# Designing a minibinder for a GatB/YqeY domain protein

The binder covers a mostly helical surface of a GatB/YqeY domain-containing protein from unclassified Chloroflexota, where arginines and a lysine lie beside exposed leucines and a methionine. It has 70 residues, with an arginine-rich tail leading into two helices. All structures here, and every verdict on whether binding improves, weakens or holds, come from computation rather than measurement.

Target: MRSHPRAASARRPSGASARREPIQVATLKERLEADLRTAMKAQDATRRDTLRLILAGVHNVEVEKQSSSLADADVVGVLQKQAKMRREAMETMSSRPEIVAREKSELVVIESYLPTQLSRDAIADRARAAIAAVGAKSPADQGKVMQRLMPEMRGQADGKVVASVVGELLAKGGA

Starting binder: RRRRRRRRRRRRRSPEEEEIEDIFFDILNKIFDDGMYRLEKNGGSDESTDLLFDIIEEIEDRFLEALDAQ

Computed backbone of the complex, before any changes:
């Protein structure tokens, strides 16, 4: 049995002008599209197929939002969801090493577009600093801690993991 | 599935060939995206998803072979 959890991608205009243009900052979606073309031309099947699935996910979100352009944060959300799916598939199919290896190779590609993900210990270090900075003493203060902490954690950690760590630290410190 | 032999290193493609290649891949990716969206919406099977991948890869290979044969 083969399993290919997949999602749709979005188109990007092509046909670059020969005229020099002002300095442009490429969006994350534009970077993904450029890398897809590179992988297709290089016949790098793993990277190509993974990038297609990422862009398919971006397209799905664009359709849901009725928008032809997503902010980088939304694209990061798609990447995070797809990374989670690969991790869950690896766990579910742990008795099938060939499937696990394929899911892992896709996960490596997805993660290369995400900011470096912080370990739970690194999250705890940042959470302790935030707790101290806002003077939090109990689980009732978790919202205040999260408001302080989450802007610097965006893209580097799952919000659920951060909340779990903060909750654990406040329970221990306030217990 | 049998992979074709690795392409020979090619001479630089003309700007016109690069443009046609980009247009083709843009269209092919739209077809793939719509196919995946429809499969998800209609509860498509793993077999249907595999078939979509196989079809897209075959079309892609045929296009690249045709472009190289110029």

Mutations are in the binder, and each design is compared with the parent, the best design so far.

## Design 1: E19T, L28E, Y37N

Predicted affinity falls with E19T, L28E and Y37N, and no reliable pose emerges. In the parent, Y37 rests against target N60 and V63, L28 grazes target R52, and E19 has no stable partner. Asparagine offers less surface than tyrosine, but the loss cannot be assigned to one mutation.

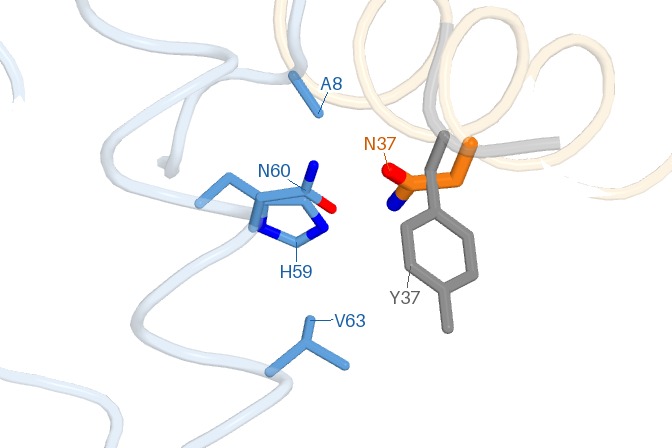
Y37N laid onto the parent's pose near target H59, N60 and V63, with the old side chain gray, the new one orange and target residues blue. Each close-up shows one of several predicted models, with close polar atoms joined by dashes; the text counts only contacts that most of the models share.

## Design 2: R12P, F25M, M36Q

Together, R12P, F25M and M36Q are expected to help greatly. The pose shifts. Where F25 met only target M40, M25 also lies along R37 and K41, perhaps because a flexible chain fits their aliphatic stems. Q36 settles against target A56, whereas M36 only brushed L53. Position 12, in the tail, has no lasting contact either way. Binder F32 gains target L53, and binder R10 meets target K41 despite their like charges. This design becomes the parent.

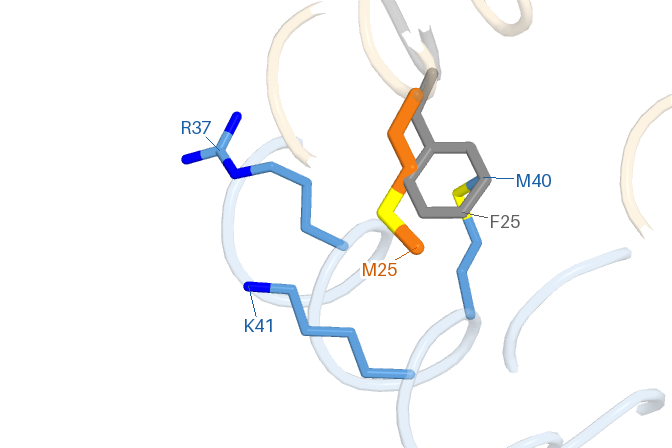
F25M beside target R37, M40 and K41.

## Design 3: R8F, M25F, E57Q

R8F, M25F and E57Q bring a steep fall in predicted affinity, with the pose left uncertain. The design undoes the methionine at 25 and removes the charge E57 paired with target R48; either could matter. R8 bonded to target Q43 through its backbone, so its side chain's role is unclear.

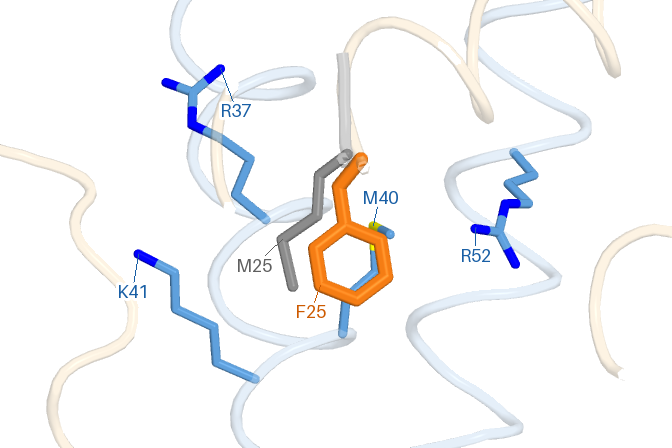
M25F laid onto the parent's pose near target R37, M40 and K41.

## Design 4: R10Y, N29E, F53M

The combination of R10Y, N29E and F53M is expected to hurt badly, and it cannot be placed with confidence. In the parent, R10 touches target K41, N29 touches L36 and hydrogen-bonds to R52, and F53 covers D49, R52 and L53. A glutamate near R52 looks attractive but does not rescue this set.

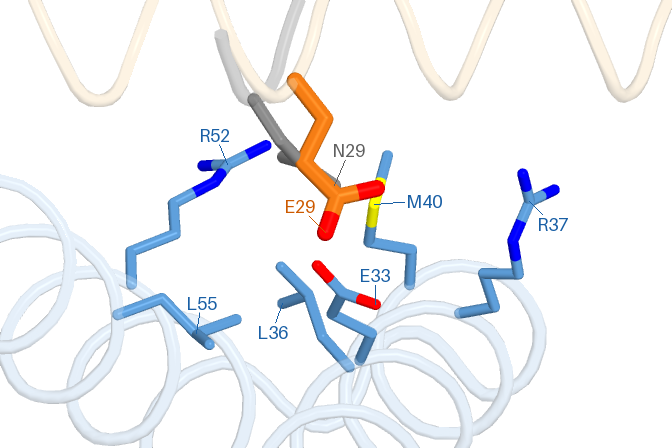
N29E among target E33, L36, R52 and L55.

## Design 5: F32Y, D50E, I56L

With F32Y, D50E and I56L, predicted affinity drops sharply and no dependable pose is found. F32 sat against target R52, L53 and A56, a largely nonpolar spot that may not accommodate a hydroxyl. D50 had no steady partner and I56 only skimmed target R52, though either mutation could disturb the binder's second helix.

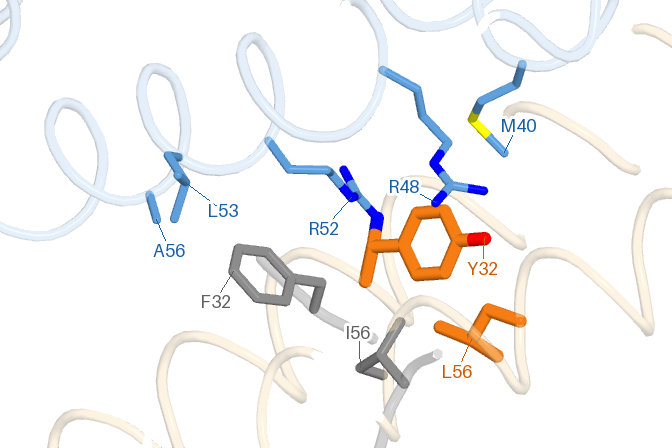
F32Y and I56L near target R52, L53 and A56.

## Design 6: R4P, D33Q, D34K

Predicted affinity rises with R4P, D33Q and D34K. D33 touched target H59 and hydrogen-bonded to the backbone of A56. The longer, neutral Q33 gives up that bond but lies across L55, A56 and H59, plausibly a better match for this partly nonpolar patch. Position 34 still only grazes target H59, and position 4 remains free. Binder Y37 gains target H59, while E57 keeps its salt bridge to R48 with less packing. All three mutations pass into the new parent.

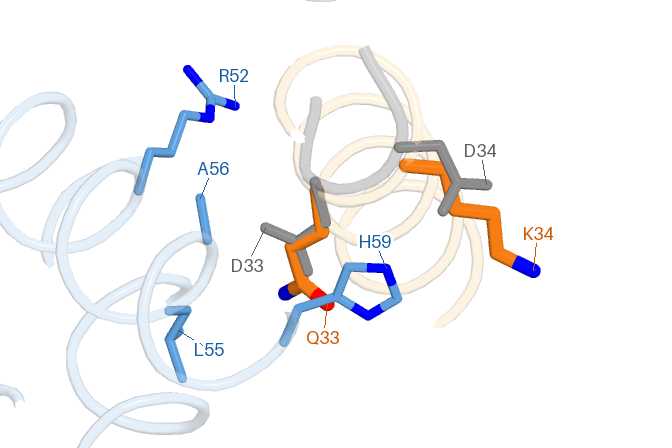
D33Q and D34K beside target L55, A56 and H59.

## Design 7: R10L, E18L, E60G

A large predicted loss follows R10L, E18L and E60G, with no trustworthy pose. In the parent, R10 touches target K41, E18 forms a salt bridge with it, and E60 bridges R48 and R52 while touching M40. Removing both acids probably costs charge pairing, and glycine may also loosen the helix.

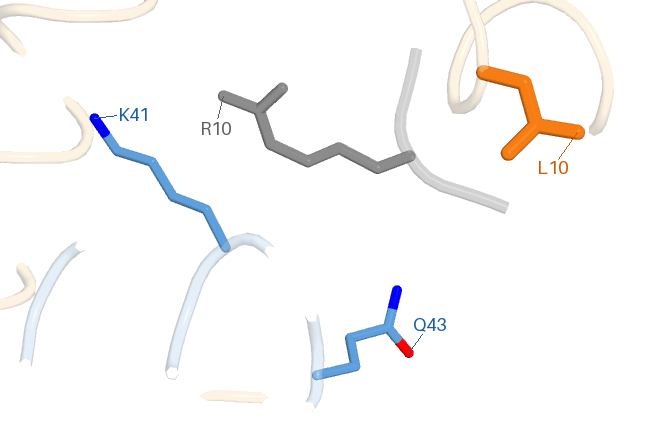
R10L laid onto the parent's pose near target K41 and Q43.

## Design 8: E18A, D22S, E60A

E18A, D22S and E60A are expected to hurt severely. The salt bridges from 18 and 22 to target K41 vanish, as do those from 60 to R48 and R52, and S22 scarcely reaches R37. The pose shifts and the tail loses contacts with target K41 and Q43. Binder E57 picks up target R52, apparently too little to replace the missing acids.

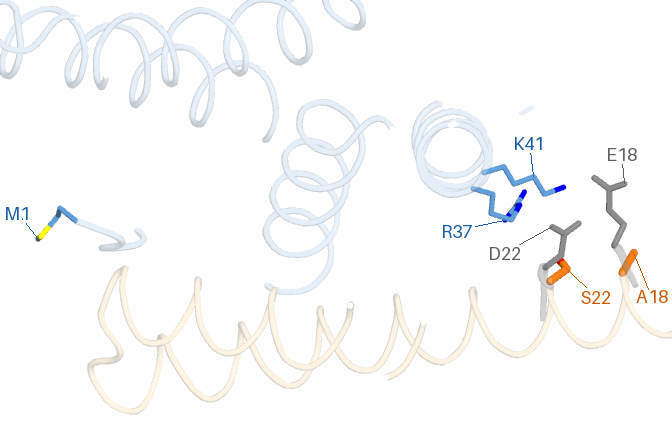
D22S and E18A near target R37 and K41.

## Design 9: R10K, I23T, E57N

Predicted affinity falls steeply for R10K, I23T and E57N. N57 hydrogen-bonds to target R48 and R52, but these neutral bonds may be a poor trade for E57's salt bridge to R48. K10 leaves target K41, which binder E21 now bridges, and position 23 stays off the interface. Binder R8 loses target Q43, and Y37 loses H59.

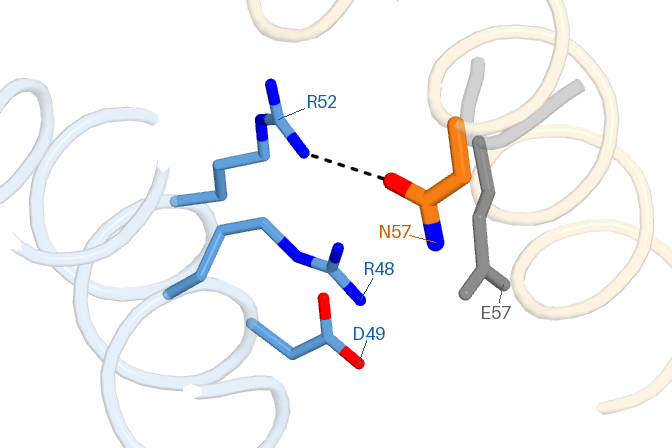
E57N beside target R48, D49 and R52.

## Design 10: R10N, Q36K, I56L

R10N, Q36K and I56L are expected to hurt. K36 still meets target A56, and L56 brushes R52 as isoleucine did. The visible losses lie elsewhere: N10 and E18 no longer engage target K41, R8 releases Q43, and Q33 slips off A56.

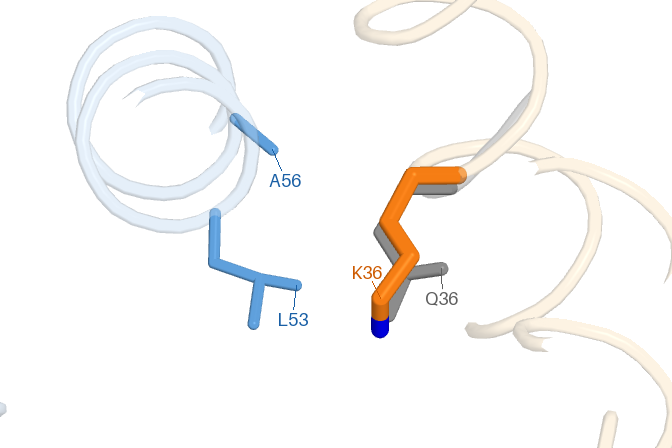
Q36K near target L53 and A56.

## Design 11: Q33F, Q36M, F53L

Predicted affinity holds about steady with Q33F, Q36M and F53L. F33 keeps target L55, A56 and H59 and adds R52, which the smaller L53 of the binder gives up while retaining target D49 and L53. M36 touches target A56 as glutamine did. Binder D22 and M25 lose packing against target R37, so gains and losses may cancel. The parent stays.

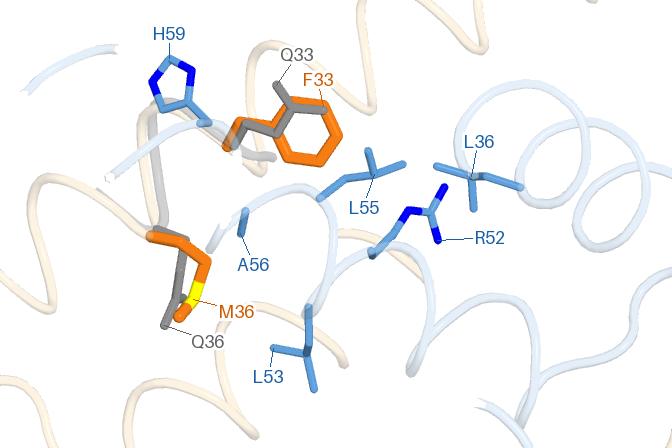
Q33F and Q36M near target R52, L55, A56 and H59.

## Design 12: R6K, M25I, N29H

For R6K, M25I and N29H, predicted affinity falls. I25 keeps methionine's partners, and position 6 still skims target Q43. H29 touches target L36, R52 and L55 but lacks asparagine's hydrogen bond to R52, and binder Q33 loses L55, possibly crowded out by the ring. New contacts from binder R2 to target D49 and binder L64 to target M40 do not compensate.

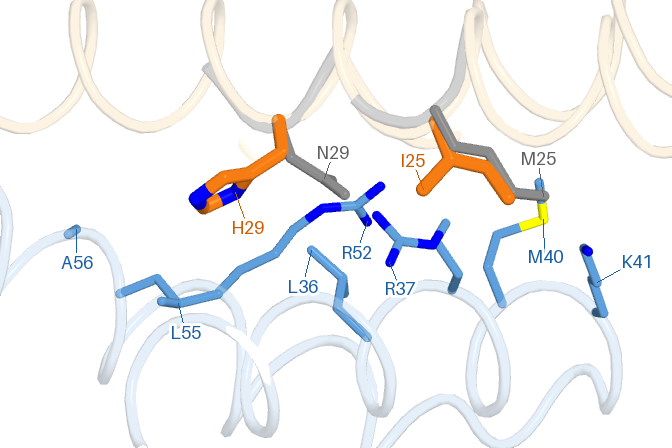
M25I and N29H near target L36, R37, M40, R52 and L55.

## Design 13: E19Q, M25A, Y37A

E19Q, M25A and Y37A are expected to make little difference. A25 keeps target R37 and M40 but loses K41. Alanine at 37 merely brushes target N60, where tyrosine covered H59, N60 and V63, and position 19 remains free. Binder N29 loses its bond to target R52, while Q33 gains one to the backbone of L55, and R10's charge no longer sits close to K41. These offsets may contribute, but neither large side chain appears essential. The parent is kept.

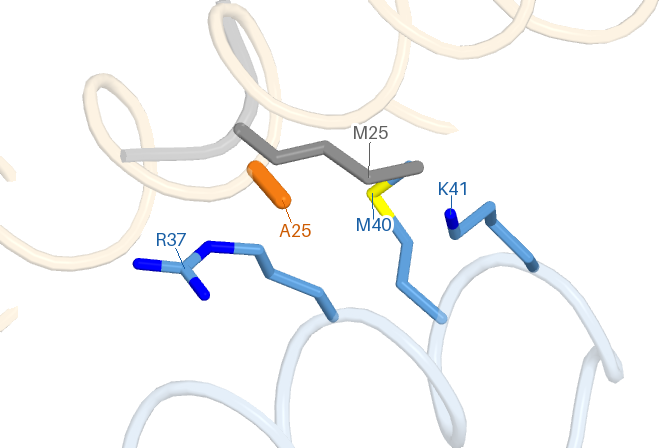
M25A beside target R37, M40 and K41.

## Design 14: R7D, R10Y, N29K

R7D, R10Y and N29K are expected to hurt greatly. D7 loses arginine's hydrogen bond to the backbone of target A42, and Y10 leaves K41. K29 keeps target L36 but pairs with target E33 instead of bonding to R52, whose charge would repel it. Binder D26 also loses its salt bridge to target R37.

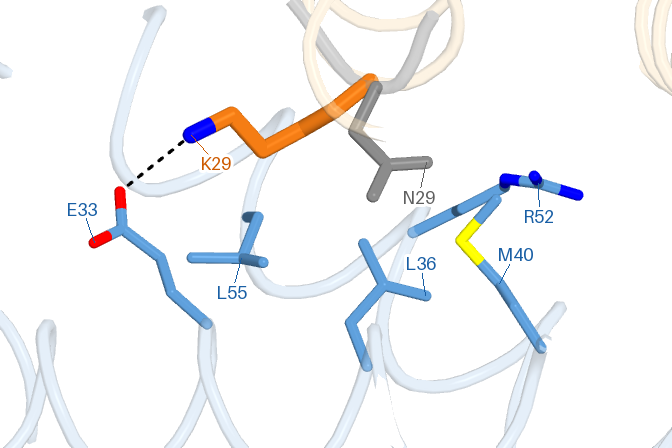
N29K near target E33, L36 and R52.

## Design 15: R10K, Y37R, I56L

Predicted affinity declines with R10K, Y37R and I56L. The new arginine hydrogen-bonds to target N60 and touches V63, but loses H59. L56 still only grazes target R52. K10 and E18 disengage from target K41, R8 from Q43 and M25 from R37, suggesting the trouble lies nearer the tail.

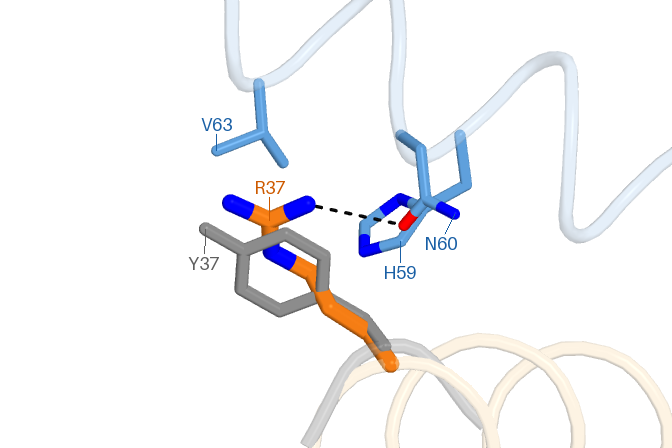
Y37R beside target H59, N60 and V63.

## What this target wants

Design 6 is the best overall, with a confidently modelled interface and far higher predicted affinity than the start. It carries R4P, R12P, F25M, D33Q, D34K and M36Q.

Final binder: RRRPRRRRRRRPRSPEEEEIEDIFMDILNKIFQKGQYRLEKNGGSDESTDLLFDIIEEIEDRFLEALDAQ

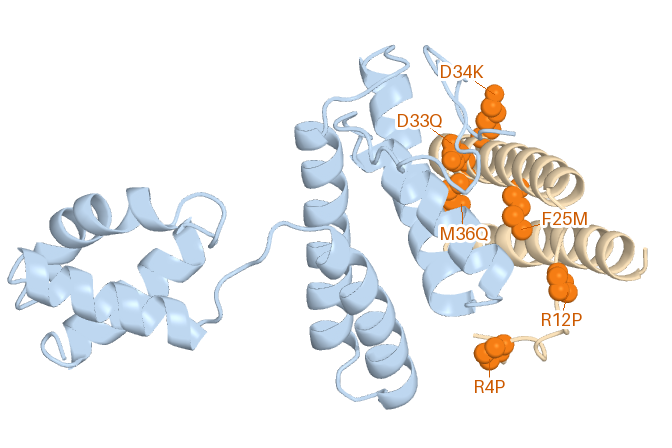
The final complex, with the target pale blue, the binder pale orange and side chains that differ from the start as orange spheres.

Mutations always came in groups, so single-position preferences are inferences. The predictions favor acids facing the target's basic residues: binder E18 and D22 at K41, D26 at R37, E57 at R48, and E60 at R48 and R52.

In the middle of the interface they favor uncharged side chains: binder M25 over target M40, N29 between L36 and R52, F32 and F53 against R52 and L53, and Q33 and Q36 around A56. There is some latitude, since F33, M36 and L53 are tolerated together in the binder, as are A25 and A37.

The predictions also favor keeping the tail's R7, R8 and R10 beside target K41 to Q43. Every design replacing R10 scores worse, even with lysine, although its like charge with K41 leaves the reason unclear. They argue against neutralizing the interface acids, putting a charge or a ring at 29, and, more tentatively, F32Y or I56L.